Biochemist: The target is a DUF1488 domain-containing protein from Nitrosomonadales: MNHHRVKRNEFRLGDGAAVSIEYWTDPKTVCVAAFGTDGHQISLAVYQASVDSADAFNPQIQEALIDSLANALEYDLINHPEIHVRKR

The starting nanobody, numbered sequentially along its chain, is: EVQLQASGGGLVQAGGSLRLSCAASGRTLDNDDAAWFRQAPGKEREFVTAIKSDGIMRSYTDSVKGRFTISRDNAKNTVYLEMNSLKPEDTAVYYCATTRRPRYTIYFPDGMVDYWGQGTQVTVSS

Predicted starting complex, target first:
């Protein structure tokens, strides 16, 4: 598993908890999840998209996939936190 | 009448692999999101993985990330779950599920499922 997460966005949940949306890449994948200030994953799932080998080196495609996954995860956390966020 | 038929389960040793299939009839899956859920004895049914109708965006519960792969073949109207590096804690009845409602989410709770399959047993021995 890669260990090099990159912060994409920060916001607060309705209860005031700070959330960092972070991404990382594996061979042929882009992964996104949400983390607390302690560095533990708080989203129940990892959001992922696969890239073709030809597209793996296209930064515009990679960026678009990161944006799509991060936007989907942020939307889910804001609108449905009770079913998408680990209880603390 | 929509039916989802899950198959491919069985008994396997820890570290082994299985491939589950979920064949749909009565409705094409082309515009549906699909998911696998599982239920272990004495536990509530839990989300495992989902794939969007575009076949590109996926979500995986943390415990299976890197070991399980969801895929779809719309020409065969079928969804697959490839399970590798199986562990005894993966033992459960696995259910395929689909929803016809478009949304941003890549993960959906069982309350948002429109169609459930019957389930297929996976047993992983130590």
């Amino acid at each position: 598993m890669n260990h090099h997460r990159v912060k994409r966005n920060e916001f607060r949940l309705g209860d005031g908890a700070a959330v960092s949306i972070e991404y990382w890449t594996d061979p042929k994948t882009v992964c996104v999840a949400a983390f607390g200030t302690d560095g533990h994953q708080i989203s129940l799932a990892v959001y992922q998209a696969s890239v073709d080998s030809a597209d793996a080196f296209n930064p515009q495609i990679q960026e678009a996939l990161i944006d799509s996954l991060a936007n989907a995860l942020e939307y889910d956390l804001i609108n449905h936190p009770e079913i998408h966020v680990r209880k603390r | 009448e929509v039916q989802l038929q899950a198959s491919g389960g069985g008994l396997v040793q820890a570290g082994g692999s299985l491939r589950l299939s979920c064949a749909a009839s009565g409705r094409t899956l082309d515009n549906d999101d699909a998911a696998w859920f599982r239920q272990a004895p004495g536990k509530e049914r839990e989300f495992v993985t989902a794939i969007k109708s575009d076949g590109i965006m996926r979500s995986y519960t943390d415990s299976v990330k890197g070991r399980f792969t969801i895929s779809r073949d719309n020409a065969k109207n079928t969804v697959y779950l490839e399970m590798n590096s199986l562990k005894p804690e993966d033992t459960a009845v696995y259910y395929c599920a689909t929803t016809r409602r478009p949304r941003y989410t890549i993960y959906f709770p069982d309350g948002m499922v429109d169609y459930w399959g019957q389930g297929t047993q996976v047993t992983v021995s130590s």

Structural biologist: Every structure and outcome here is computed, and none comes from a binding measurement.

Biochemist: What do the binder mutations T105N and Y107T, both in CDR3, do?

Structural biologist: They leave the score about level. Asn105 hydrogen-bonds to target Asp76, which threonine rested against. Thr107 keeps contact with target His84 but gives up the tyrosine's packing against Tyr47 and Ile83. Gains and losses may cancel, and the starting design remains the reference.

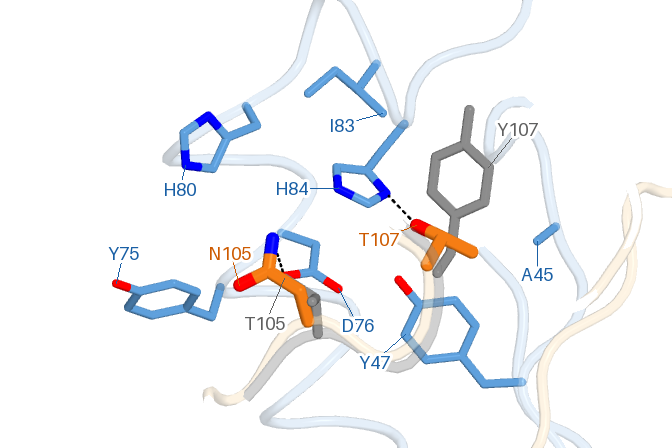
Y107T and T105N near target Tyr47, Asp76 and His84, with old side chains gray, new ones orange and target residues blue. Each close-up shows one of several predicted models, with close polar atoms joined by dashes; a bond that most other predictions lack is treated as absent in the text.

Biochemist: What about S59N in CDR2, with Y104I and Y107D?

Structural biologist: That variant is far inferior by the score. No reliable complex is predicted. Binder Ser59 and Tyr107 originally touch target Tyr47, and Tyr104 lies against target Tyr75. A charge in place of the ring at 107 could be costly, but any of these mutations may be responsible.

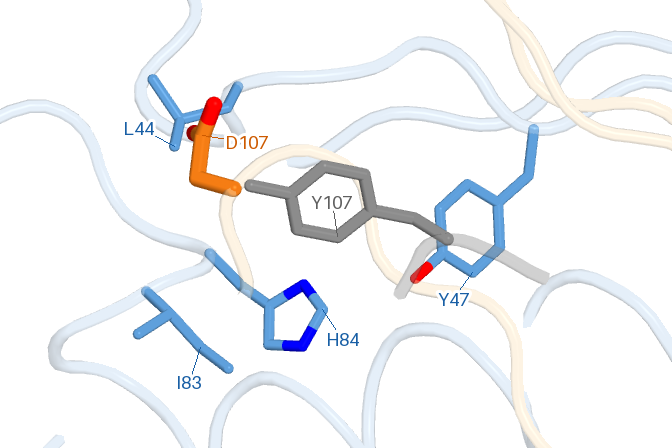
Y107D laid onto the reference pose, near target Leu44, Tyr47, Ile83 and His84.

Biochemist: And T105S with Y107F?

Structural biologist: This pair is superior by the score and becomes the reference. Ser105 gains a hydrogen bond to target Asp76. Phe107 loses the hydrogen bond to the target's Ile83 backbone, but keeps the ring contacts and adds Leu44. A plain aromatic ring plausibly suits that largely hydrophobic patch.

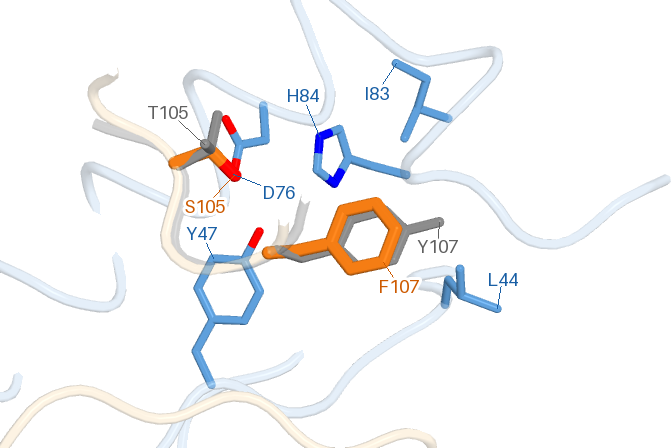
Y107F and T105S with target Leu44, Tyr47, Asp76, Ile83 and His84.

Biochemist: How do S59K and Y104L fare?

Structural biologist: By the score they are far inferior. The binder has no dependable placement. In the reference, Tyr104 spreads over Asn71, Ala72 and Tyr75 of the target's helix. Leucine may cover that surface poorly, or the long lysine may not fit beside target Tyr47.

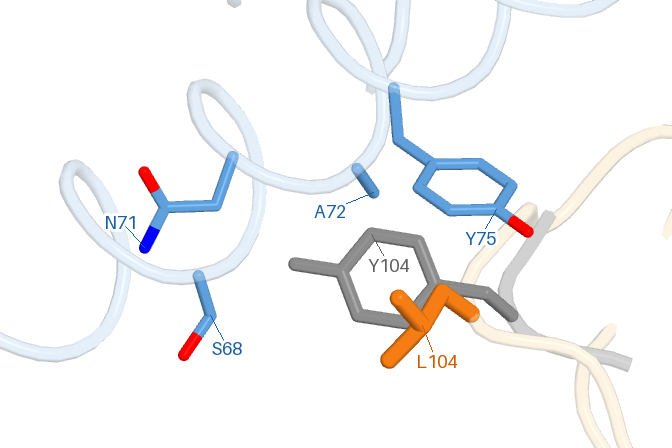
Y104L beside target Ser68, Asn71, Ala72 and Tyr75.

Biochemist: Suppose the mutations are S105P and F107V.

Structural biologist: The score is essentially unchanged, so the reference stays. Proline loses serine's hydrogen bond to target Asp76, and of the ring's partners Val107 keeps only His84. The contacts don't explain why this costs so little.

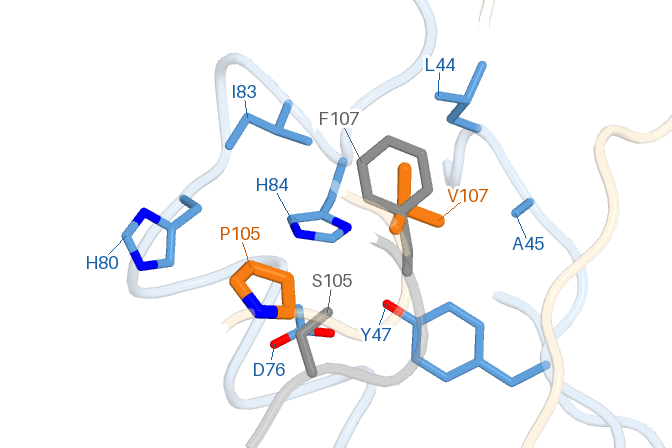
F107V and S105P near target Leu44, Tyr47, Asp76 and His84.

Biochemist: What comes of S59E with I106T?

Structural biologist: A far inferior design by the score, with no trustworthy docking. Binder Ser59 and Ile106 both lean on target Tyr47 in the reference. Putting a charge and a hydroxyl around that ring may spoil a nonpolar contact.

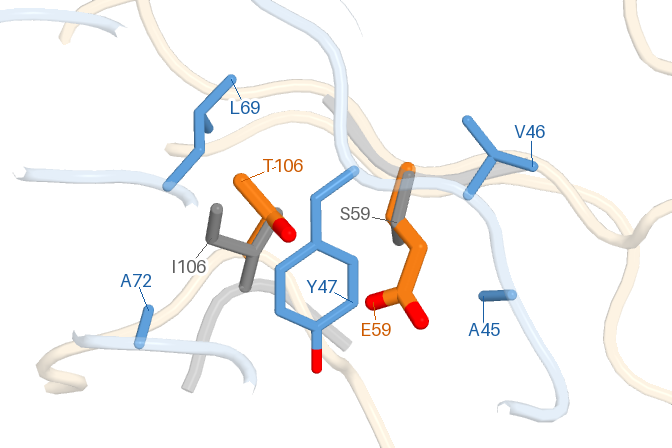
S59E and I106T overlaid on the reference pose, around target Val46, Tyr47 and Ala72.

Biochemist: And S59T with S105P?

Structural biologist: The result is inferior by the score. Thr59 still meets target Tyr47. Pro105 trades the Asp76 hydrogen bond for contact with target Ala72 and Tyr75, while binder Phe107 loses Leu44. Proline was tolerated alongside Val107, so its effect may depend on its neighbors.

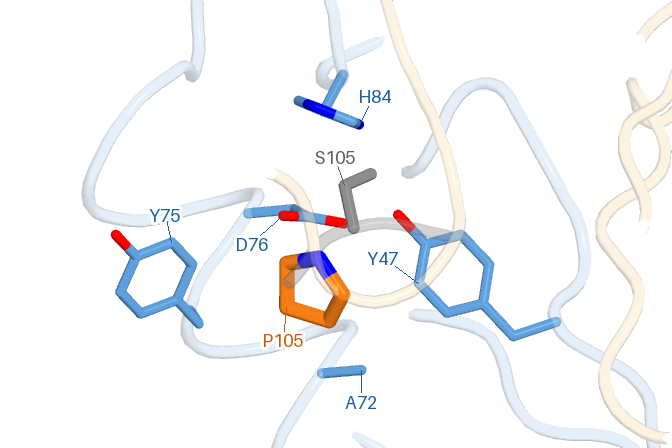
S105P beside target Ala72, Tyr75 and Asp76.

Biochemist: What happens with I56P, in CDR2, and I106R?

Structural biologist: They come out far inferior by the score. The prediction finds no convincing arrangement. Binder Ile56 had a backbone hydrogen bond with target Ser50, which proline could disturb because it lacks an amide hydrogen. Arginine also brings bulk and charge where Ile106 met target Tyr47.

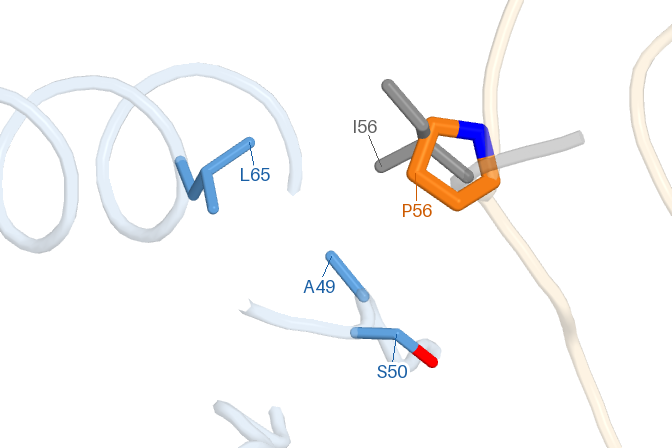
I56P placed on the reference pose, near target Ala49, Ser50 and Leu65.

Biochemist: How about S59V plus G111R in CDR3?

Structural biologist: The score rates this superior, making it the new reference. Val59 keeps the contact with target Tyr47. Gly111 had no lasting partner, whereas arginine hydrogen-bonds to target His80 and forms a salt bridge with Glu82. That added reach is a likely contributor, though contacts also shift elsewhere, and binder Asp62 loses a salt bridge to target Arg86.

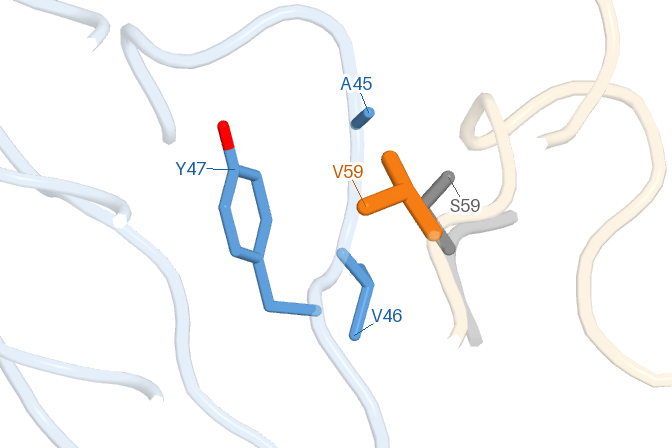
S59V next to target Ala45, Val46 and Tyr47.

Biochemist: What do S105H and R111H do?

Structural biologist: They make the design far inferior by the score. His105 still hydrogen-bonds to target Asp76 but loses Tyr75. His111, shorter than arginine and mostly uncharged, only grazes target Glu82. Losing the salt bridge and the His80 bond probably matters, although binder Thr61 and Asp62 also let go of target Leu44.

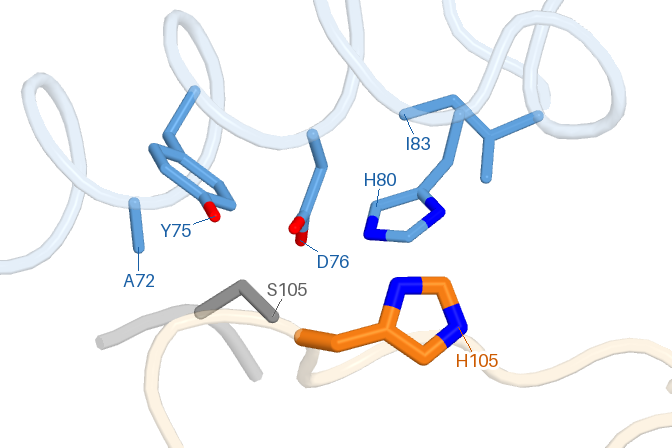
S105H among target Tyr75, Asp76 and His80.

Biochemist: Take M57L in CDR2 with F108M in CDR3.

Structural biologist: That is superior by the score, and both carry forward. Leu57 sits against target Ser68 and Leu69, as methionine did, and neither residue at 108 holds a steady target contact. Binder Arg111 adds a hydrogen bond to the backbone of target Asn79, so the benefit may be indirect.

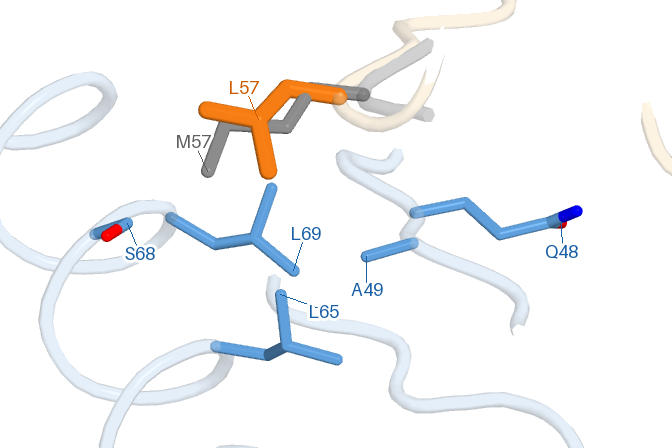
M57L beside target Leu65, Ser68 and Leu69.

Biochemist: What about P102L and I106V, both in CDR3?

Structural biologist: Together they are far inferior by the score. Position 102 stays clear of the target. Val106 keeps target Tyr47 and its own backbone bond to Asp76, but loses Ala72. Binder Ser105, Pro109 and Arg111 also shed contacts, which suggests the loop settles differently.

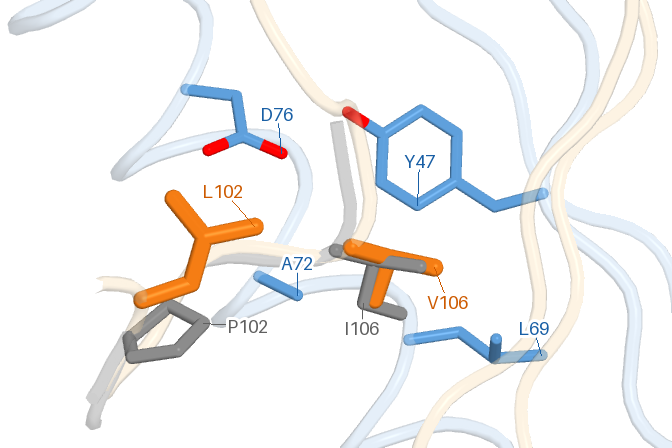
I106V and P102L, with target Tyr47, Leu69, Ala72 and Asp76.

Biochemist: And T28S in CDR1, with V59S and I106V?

Structural biologist: The score hardly moves, and the reference is kept. Position 28 lies away from the interface, Ser59 meets target Tyr47 as valine did, and Val106 retains isoleucine's partners, Ala72 included. A few contacts lapse elsewhere at little apparent cost.

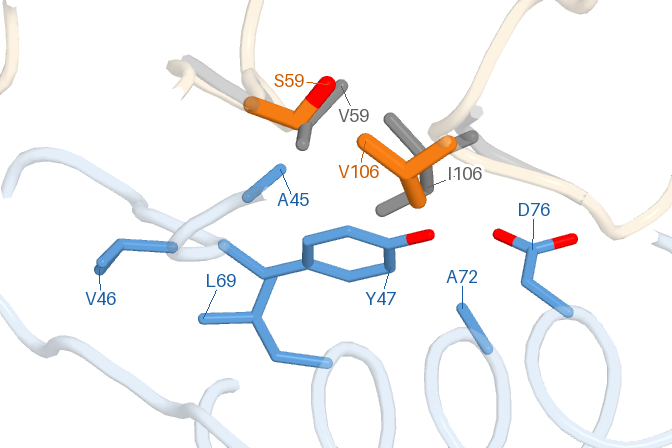
I106V and V59S around target Tyr47, Ala72 and Asp76.

Biochemist: Where do R58G, in CDR2, and I106Y leave things?

Structural biologist: Far inferior by the score. The complex is no longer modelled with confidence. Binder Arg58 paired with target Gln48 through the backbone, and flexible glycine may loosen that pairing. Tyrosine may also be too large for Ile106's place between target Tyr47 and Ala72.

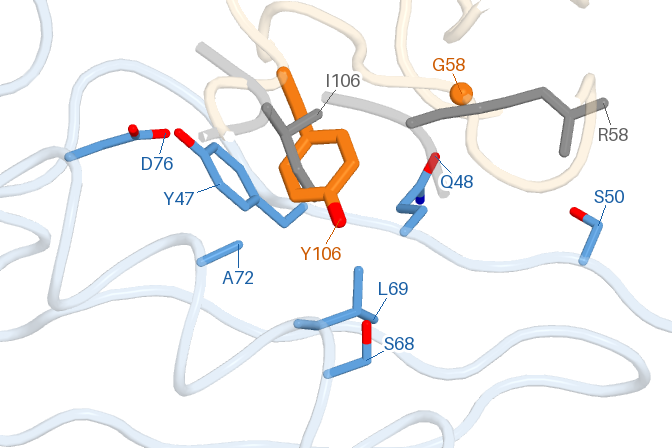
I106Y and R58G near target Tyr47, Gln48, Ala72 and Asp76.

Biochemist: What about just V59S and I106V?

Structural biologist: They are on a par with the reference, which stays. Both positions still touch target Tyr47, though Val106 loses Ala72. The outcome matches the version containing T28S, suggesting that mutation matters little.

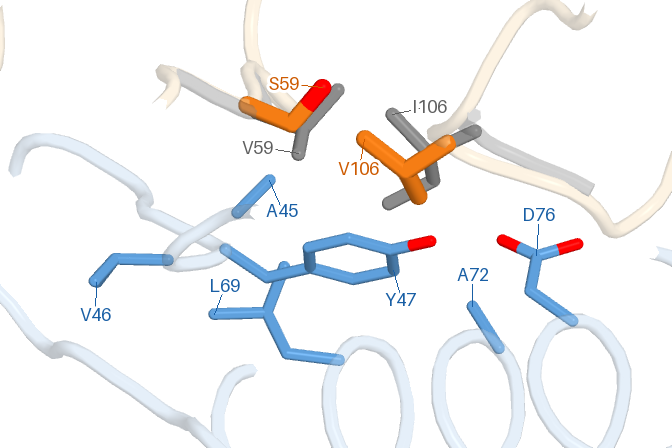
I106V and V59S with target Val46, Tyr47 and Ala72.

Biochemist: And V59S paired with P102L?

Structural biologist: This step is superior by the score and sets a new reference. Ser59 keeps target Tyr47, and Leu102 makes no persistent contact. However, binder Ile106 gains target Leu69, and Phe107 gains packing and a backbone hydrogen bond with Tyr47. Removing proline may reshape CDR3, with an effect that depends on context, given its earlier showing with Val106.

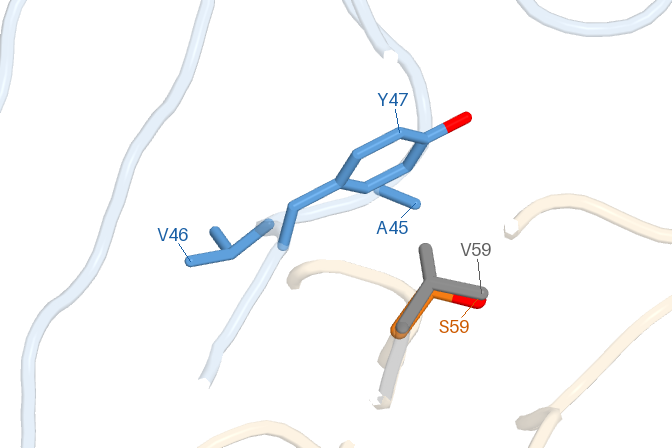
V59S beside target Ala45, Val46 and Tyr47.

Biochemist: What follows from S59Y and F107Q?

Structural biologist: A variant that is far inferior by the score. No credible binding mode emerges. Glutamine replaces a ring that touched target Leu44, Tyr47, Glu82 and Ile83, while Tyr59 may crowd Tyr47. Their effects can't be separated.

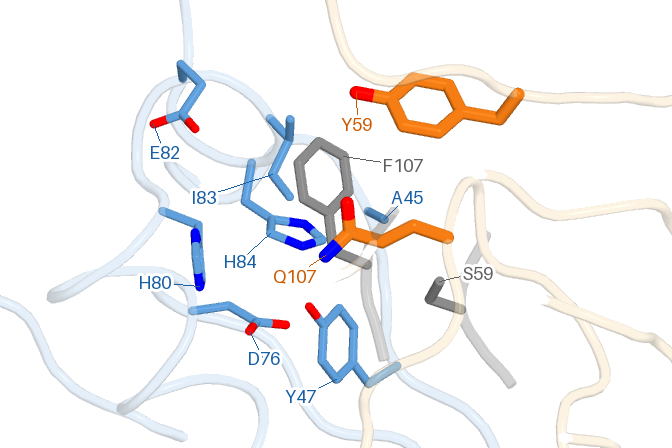
F107Q and S59Y near target Tyr47, Glu82 and Ile83.

Biochemist: How do T28S, R103P in CDR3, and I106V turn out?

Structural biologist: Superior by the score, so they are adopted. Neither 28 nor 103 engages the target steadily. Val106 holds target Tyr47, Ala72 and Asp76 but releases Leu69, and binder Phe107 loses Tyr47. These contacts don't account for the gain, though Pro103 might stiffen the loop helpfully.

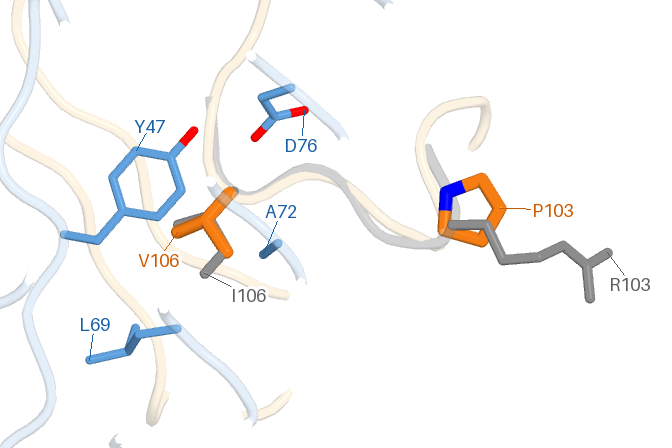
I106V and R103P, with target Tyr47, Leu69, Ala72 and Asp76.

Biochemist: Which design is best overall?

Structural biologist: That last one, which is far superior to the start by the score and has a confidently predicted interface. It carries T28S, M57L, P102L, R103P, T105S, I106V, Y107F, F108M and G111R: EVQLQASGGGLVQAGGSLRLSCAASGRSLDNDDAAWFRQAPGKEREFVTAIKSDGILRSYTDSVKGRFTISRDNAKNTVYLEMNSLKPEDTAVYYCATTRRLPYSVFMPDRMVDYWGQGTQVTVSS

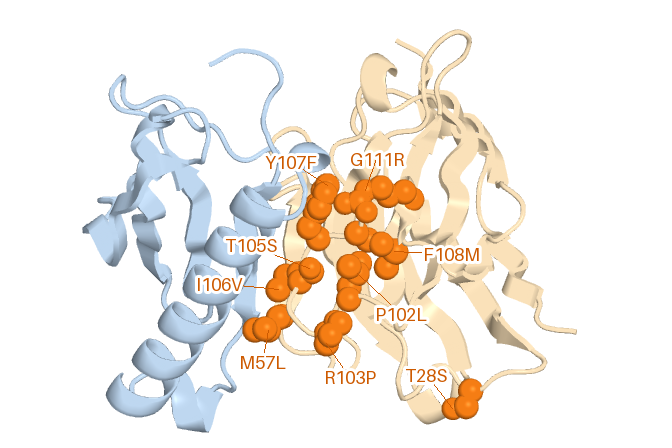
The final complex, with the target pale blue, the binder pale orange and side chains that differ from the start as orange spheres.

Biochemist: So what does this target want from a binder?

Structural biologist: The predictions favor backbone pairing of binder Arg58, Tyr60 and Asp62 with target Gln48, Val46 and Leu44, supported by Lys65 and by Leu57 against target Leu69. Around target Tyr47, they favor serine or valine at 59 and isoleucine or valine at 106.

Along CDR3, the favored set is Tyr104 against target Tyr75, a small hydrogen-bonding Ser105 at Asp76, Phe107 against Leu44 and Ile83, Pro109 by His80, and Arg111 reaching His80 and Glu82. Smaller residues at 107 can be tolerated, and loop positions without contacts, such as 102 and 103, may matter too.

The predictions argue against large or charged residues or asparagine at 59, polar or bulky ones at 106, aspartate or glutamine at 107, and histidine at 105 and 111. They also discourage replacing Tyr104 or putting proline or glycine into the pairing stretch of CDR2. All these mutations came in combinations, so each warning is an inference.